Scientist: Methionine stands out at this site, recurring in both helices and loops of the target, the nucleoid-associated protein BWX88_04205 from Planctomycetota.

The target sequence is MFGDIGKMLKMAGQLKTKLPEVRQRIQSSQFTGQSAGGRVRAVVNGKLGLETLEIQPELLAELSADGSLDASLLGDLLKVAISDGQQQAADAMQQAMMELTGGMKLPGMDGLF

The starting design, a 63-residue minibinder, is NKSEEELLFELDLLIEEFSEKKREIRDRGDEEEEEELAEELREALANFFRSFFKLYERSIFDD

A model of the two together, with the target as the first chain:
């Protein structure tokens, strides 16, 4: 009990130095999401922005097998790839947060992502 | 919108406030007050963390 306040204050002091370092590290990272067996690839940066979106031509041919492109399915596959990349970025931020807290549980941390 | 520097300065103020409160309570030796202070500090740190992540989210959209 007595040590909890002291540990929390020590952690808080470390946050002043560590948070800018974590933010810069995450912001300089890229995360690649995929769908359609890797034929759609989305690179998401650490600011959760989409940097690139690549679609293999073979996928477009497959989605056009009935004579016209299935635009709705293509859109869904793009969303899946982008979401996959964004989830990887969110996971990286969550891991960095857990490292900064030293494993200490804070109220409402689960809802930050 | 608060900057990162402003949030970190507020963290310094929070640390000073709770360090003084901890010292005052320890002088009285009241374990219940210490537990209440610990809960207050946990909430304050959680609020700080949420504010920092809101700042991170805004930097994404304010680019």
């Amino acid at each position: 009990m007595f040590g909890d306040i002291g540990k929390m204050l020590k952690m808080a002091g470390q946050l002043k130095t560590k948070l800018p370092e974590v933010r810069q590290r995450i912001q300089s990272s890229q995360f690649t999401g995929q769908s359609a067996g890797g034929r759609v690839r989305a690179v998401v940066n650490g600011k959760l922005g989409l940097e690139t979106l690549e679609i293999q031509p073979e996928l477009l041919a497959e989605l056009s097998a009935d004579g016209s492109l299935d635009a709705s399915l293509l859109g869904d596959l793009l969303k899946v790839a982008i979401s996959d990349g964004q989830q990887q970025a969110a996971d990286a931020m969550q891991q960095a947060m857990m490292e900064l807290t030293g494993g200490m549980k804070l109220p409402g941390m689960d809802g930050l992502f | 919108n608060k900057s990162e520097e402003e949030l970190l300065f507020e963290l310094d103020l929070l640390i000073e406030e709770f360090s003084e409160k901890k010292r005052e309570i320890r002088d009285r030796g009241d374990e219940e007050e210490e537990e209440e202070l610990a809960e207050e500090l946990r909430e304050a740190l959680a609020n700080f963390f949420r504010s920092f992540f809101k700042l991170y989210e805004r930097s994404i959209f304010d680019d």

How do they meet?

Colleague: All structures and binding effects here are computed, and none is measured. The binder's first helix forms salt bridges with target K16 and R23, while its second lays hydrophobic side chains along target M8, L19, M93 and M97. Each design is compared with the template, the best so far, beginning with this one.

Scientist: What does E34T+L37F+R42N+I60M do?

Colleague: It ranks far worse. Binder N42 keeps target M8 but loses P107, which the longer arginine reaches. Binder T34 and F37 keep their partners, while M60 trades target K47 for A90. Hydrophobic contacts with target I5, M97 and L106 also thin out, but no single replacement can be blamed.

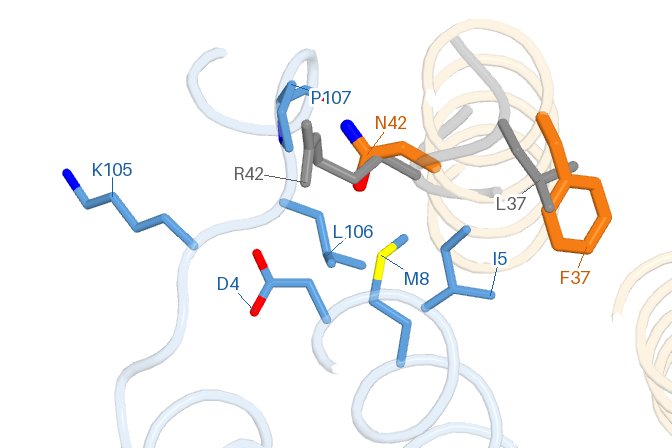
Binder R42N and L37F near target I5, M8 and P107, with old side chains gray, new ones orange and target residues blue. Here and below, any dashes link polar atoms that lie close in one sampled model; some don't hold up in repeat predictions, and the text doesn't count them.

Scientist: And I60A alone?

Colleague: That ranks better and becomes the template. The isoleucine, late in the second helix, touches target K47 and L48, whereas alanine has no lasting contact. Elsewhere, binder F53 gains target F113 and binder Y56 gains target I26. Removing bulk may let those aromatic rings settle more closely.

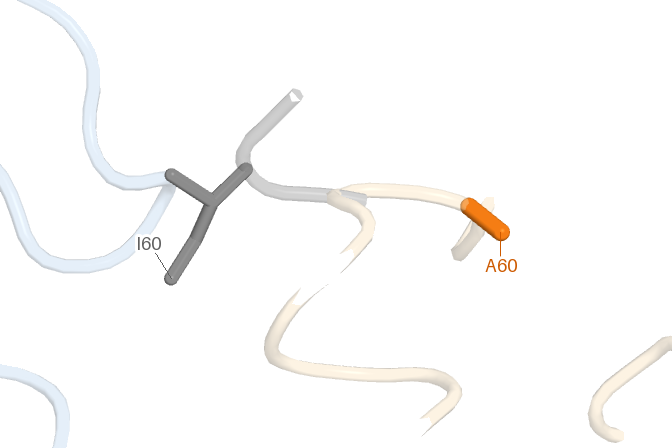
Binder I60A, with the old binder laid onto the new pose and no target residue close enough to draw.

Scientist: What about D12E?

Colleague: The predicted effect is negative. Either acid forms a salt bridge from the first helix to target K16, but the second helix loses contacts with target M93, Q94 and L106. Perhaps fitting glutamate's extra carbon nudges the binder out of position.

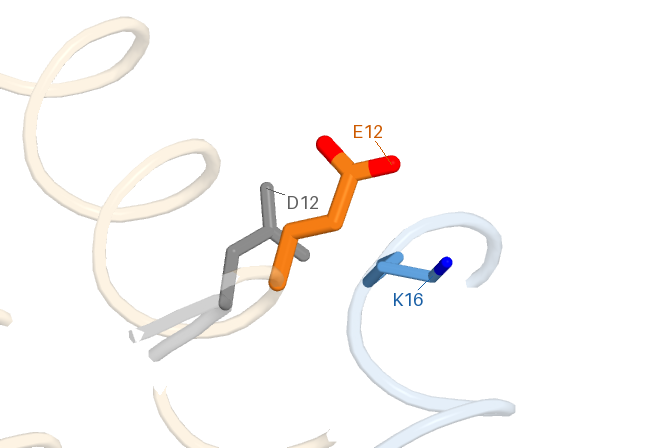
Binder D12E beside target K16.

Scientist: How does A38E fare?

Colleague: It ranks about the same. Glutamate keeps alanine's contact with target I5 and extends to M8, and binder R42 gains a hydrogen bond to the target's K105 backbone. Contacts with target F2 fall away, possibly offsetting those gains.

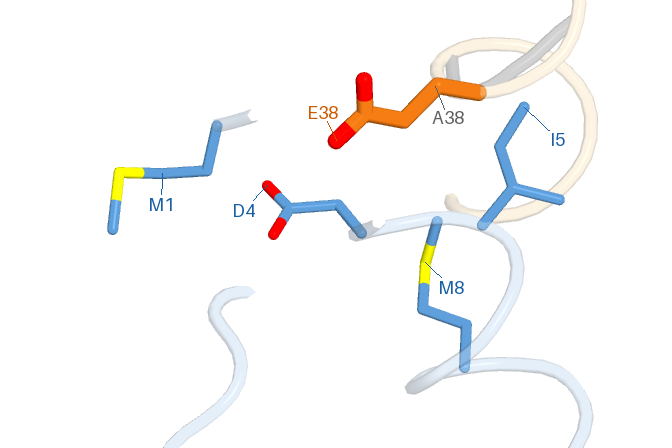
Binder A38E near target D4, I5 and M8.

Scientist: What happens with A46G?

Colleague: Predicted binding is essentially unchanged. The binder's alanine rests against target P107, while glycine only grazes that loop. The methyl group seems to contribute little.

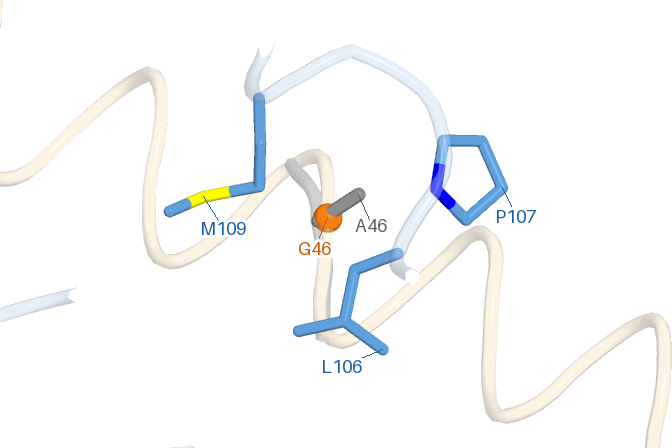
Binder A46G facing target L106, P107 and M109.

Scientist: And L11Y, in the first helix?

Colleague: It is predicted to bind worse. Leucine nestles against target A12, L15 and K16. Tyrosine trades L15 for L19 and hydrogen-bonds to the A12 backbone, but the binder shifts and loses contacts with target F2. The ring may be too large for the original fit.

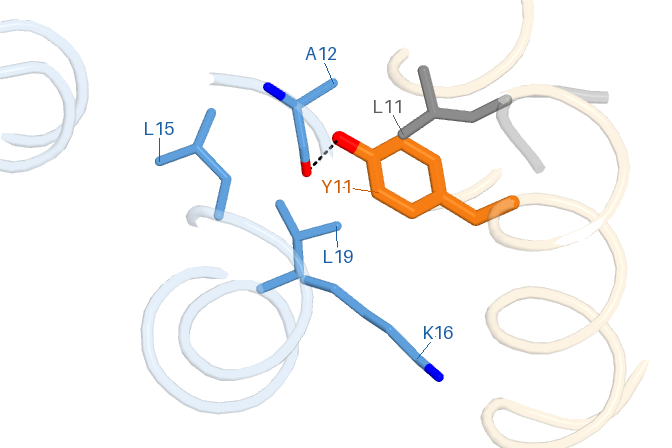
Binder L11Y among target A12, L15, K16 and L19.

Scientist: What does I15L give?

Colleague: A design that ranks far worse. Leucine keeps isoleucine's contact with target A12 and adds L9, yet binder F52 loses target M93 and M97, and binder R42 loses target L106. The different branching may disturb the second helix's seating, though the local contacts don't explain so large a drop.

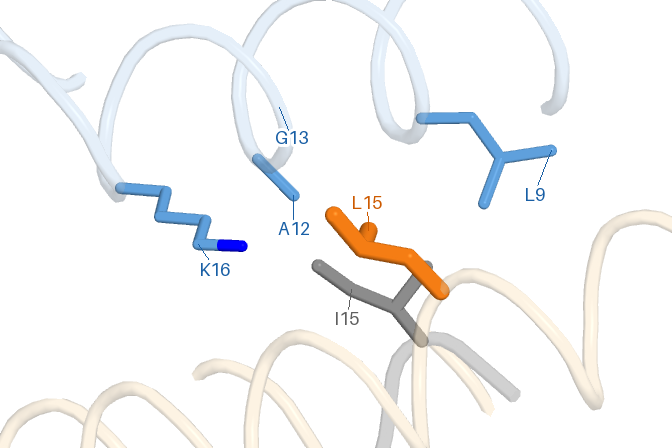
Binder I15L near target L9 and A12.

Scientist: How about E4R+L8Y+E34P+E43D?

Colleague: This one ranks worse. Binder R4 loses the salt bridge to target R23, P34 leaves target M1 and F2, and D43 gives up a faint contact with target P107. Binder Y8 does lean on target K16, but the whole pose is different. Charge reversal and a proline in a helix are both plausible causes.

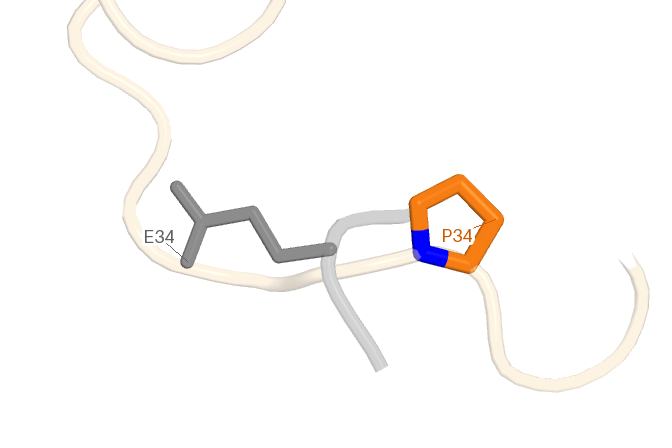
Binder E34P, with the old binder laid onto the new pose and no target residue near enough to show.

Scientist: And I15N+E34M+F48Y+F53Y?

Colleague: The predicted effect is neutral. Binder N15 keeps target A12, Y48 keeps L19, and M34 trades M1 for I5. Binder Y53 retains target M93, M97 and F113 but loses A90 and Q94. New contacts around target R23 may compensate. In this company, at least, binder position 15 can be polar.

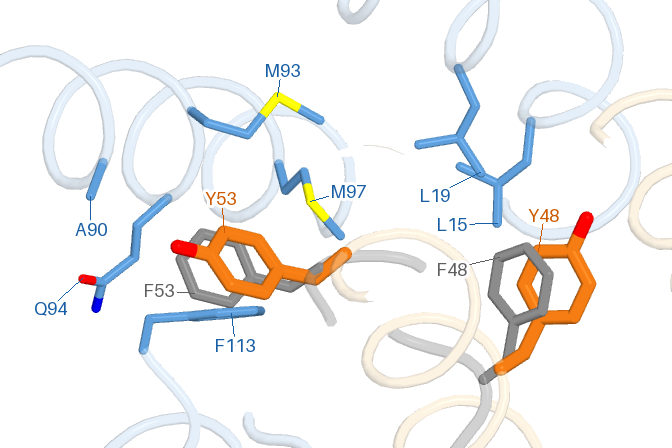
Binder F53Y and F48Y with target L19, M93, M97 and F113.

Scientist: What comes of K22Y+A38E+F49M+F53W?

Colleague: It is predicted to bind better, and all four replacements join I60A in the template. Binder W53 meets the same target residues as phenylalanine, A90, M93, Q94, M97 and F113, with a broader ring that may suit the pliable methionines. Binder M49 keeps target M97, T101 and M109, exchanging L15 and L106 for L19.

Binder Y22 keeps target I5 but loses F2, and E38 reaches target M8 while sitting near the like-charged D4. Binder R42 gains hydrogen bonds to the target backbone at M104 and K105. A38E is neutral alone, and the others aren't isolated, so the credit belongs to the combination.

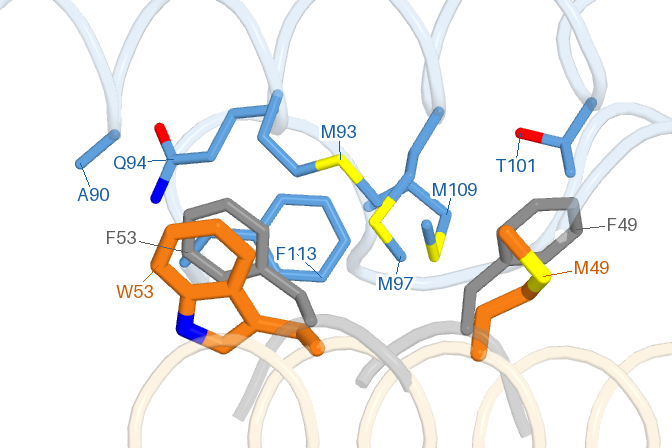
Binder F49M and F53W against target M93, M97, M109 and F113.

Scientist: From that template, what about L11E+E31D+L37I+F52S?

Colleague: The predicted effect is strongly negative. Binder F52 spans target L19, R23, M93 and M97, whereas serine reaches only L19. Binder E11 loses target L15, I37 keeps I5, and position 31 stays off the interface. Lost hydrophobic cover at 52 and 11 is a likely cause, though their shares can't be separated.

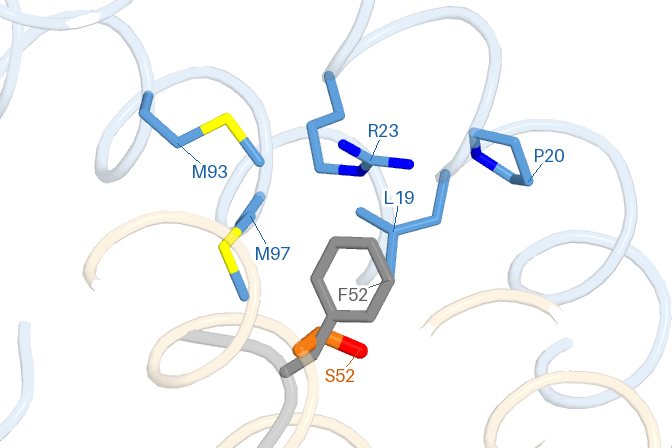
Binder F52S near target L19, R23, M93 and M97.

Scientist: And Y22A+A46G+F52Y+F61P?

Colleague: It ranks level with the template. Binder Y52 keeps phenylalanine's partners and adds a hydrogen bond to the target's L19 backbone, while A22 still touches target I5. Binder G46 and P61 draw away from target P107 and L48, and R50 loses its hydrogen bond to the P107 backbone. A large side chain at 22 seems unnecessary in this combination.

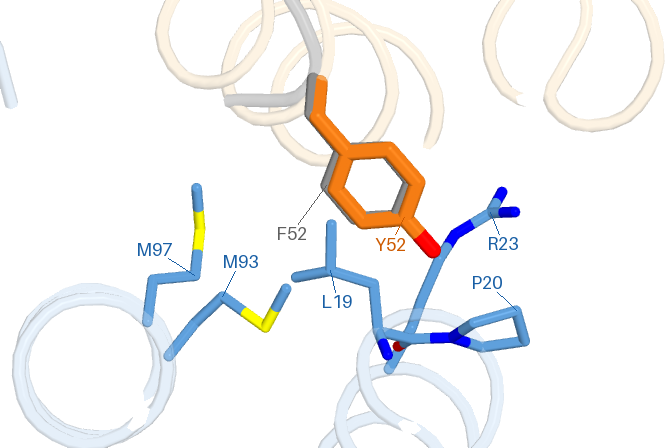
Binder F52Y, from the combined design, with target L19, R23, M93 and M97.

Scientist: What does F52Y do by itself?

Colleague: The ranking hardly moves. The ring covers the same target patch, and the hydrogen bond to L19 appears again. It may only repay the cost of taking a hydroxyl out of water.

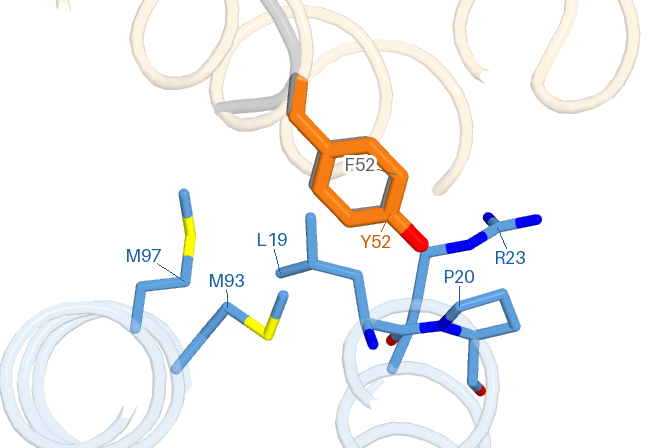
Binder F52Y alone, beside target L19, R23, M93 and M97.

Scientist: And A46G on this template?

Colleague: It is again predicted to bind about equally. Contact with target P107 dwindles to a light brush, supporting the idea that the methyl is dispensable.

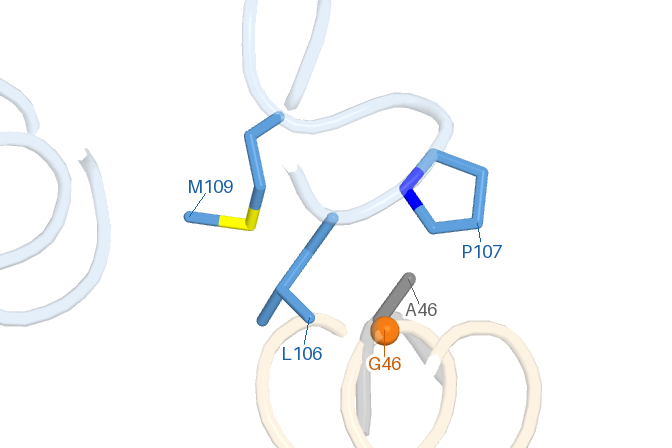
Binder A46G next to target L106 and P107.

Scientist: How does L8Q+Y22H+E38F+F48M fare?

Colleague: It ranks worse. Binder Q8 gains a hydrogen bond to the target's K16 backbone, H22 keeps I5, and F38 lies against D4, I5 and M8 without the charge conflict. However, binder M48 loses the ring's contact with target L19, F52 loses M93, and R42 loses its bond to M104. Those losses may outweigh the gains, but no replacement is isolated.

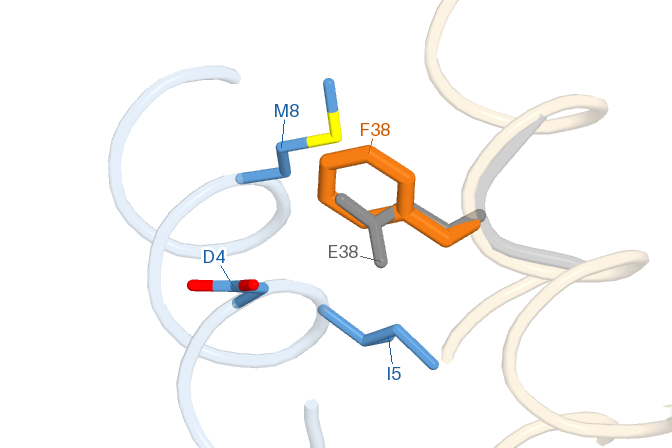
Binder E38F beside target D4, I5 and M8.

Scientist: What about E5R?

Colleague: Its predicted effect is negligible. Neither side chain at this first-helix position keeps a contact with the target, which probably explains why reversing the charge is tolerated.

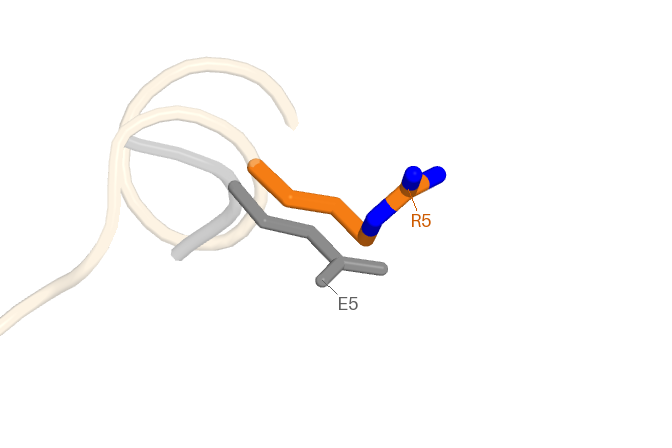
Binder E5R, with no target residue close enough to draw.

Scientist: And F61M?

Colleague: It ranks much the same. The binder's phenylalanine touches target L48 and methionine doesn't, while binder A60 picks up target K47. This end of the helix seems undemanding.

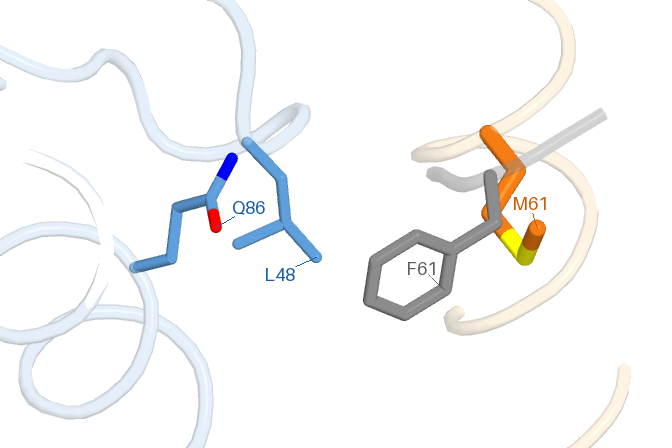
Binder F61M near target L48 and Q86.

Scientist: Which design is best overall?

Colleague: The one carrying K22Y+A38E+F49M+F53W+I60A. It ranks far better than the start, and its predicted interface is confident.

Its sequence is NKSEEELLFELDLLIEEFSEKYREIRDRGDEEEEEELEEELREALANFMRSFWKLYERSAFDD

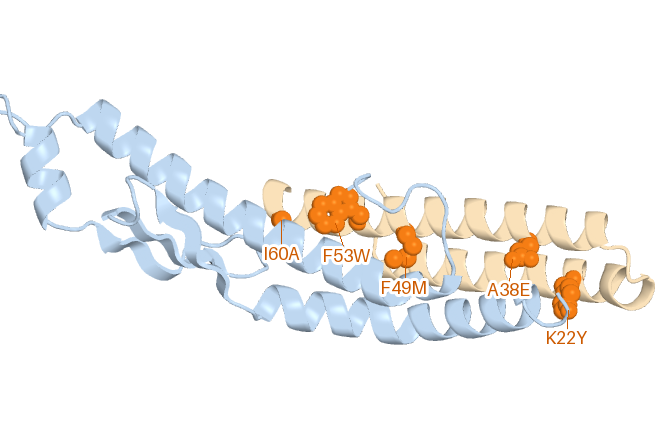
The final complex, with the target pale blue, the binder pale orange and side chains that differ from the start as orange spheres.

Scientist: So what does this target want from a binder?

Colleague: The predictions favor a hydrophobic second helix against target L19, M93, M97 and F113. The best design has aromatic rings at binder 48, 52 and 53 and methionine at 49, with phenylalanine and tyrosine equally acceptable at 52. Binder R42 hydrogen-bonds to the target's loop backbone, and a small alanine is preferred to isoleucine at 60.

In the first helix, they favor keeping binder L11 and I15, with E4 and D12 facing target R23 and K16. Binder positions 5, 46 and 61 tolerate the replacements tried. The predictions argue against tyrosine at 11, glutamate at 12 and leucine at 15 and, less certainly because the replacements come in groups, against giving up the ring at 48 or 52, shortening R42 or reversing the charge at 4.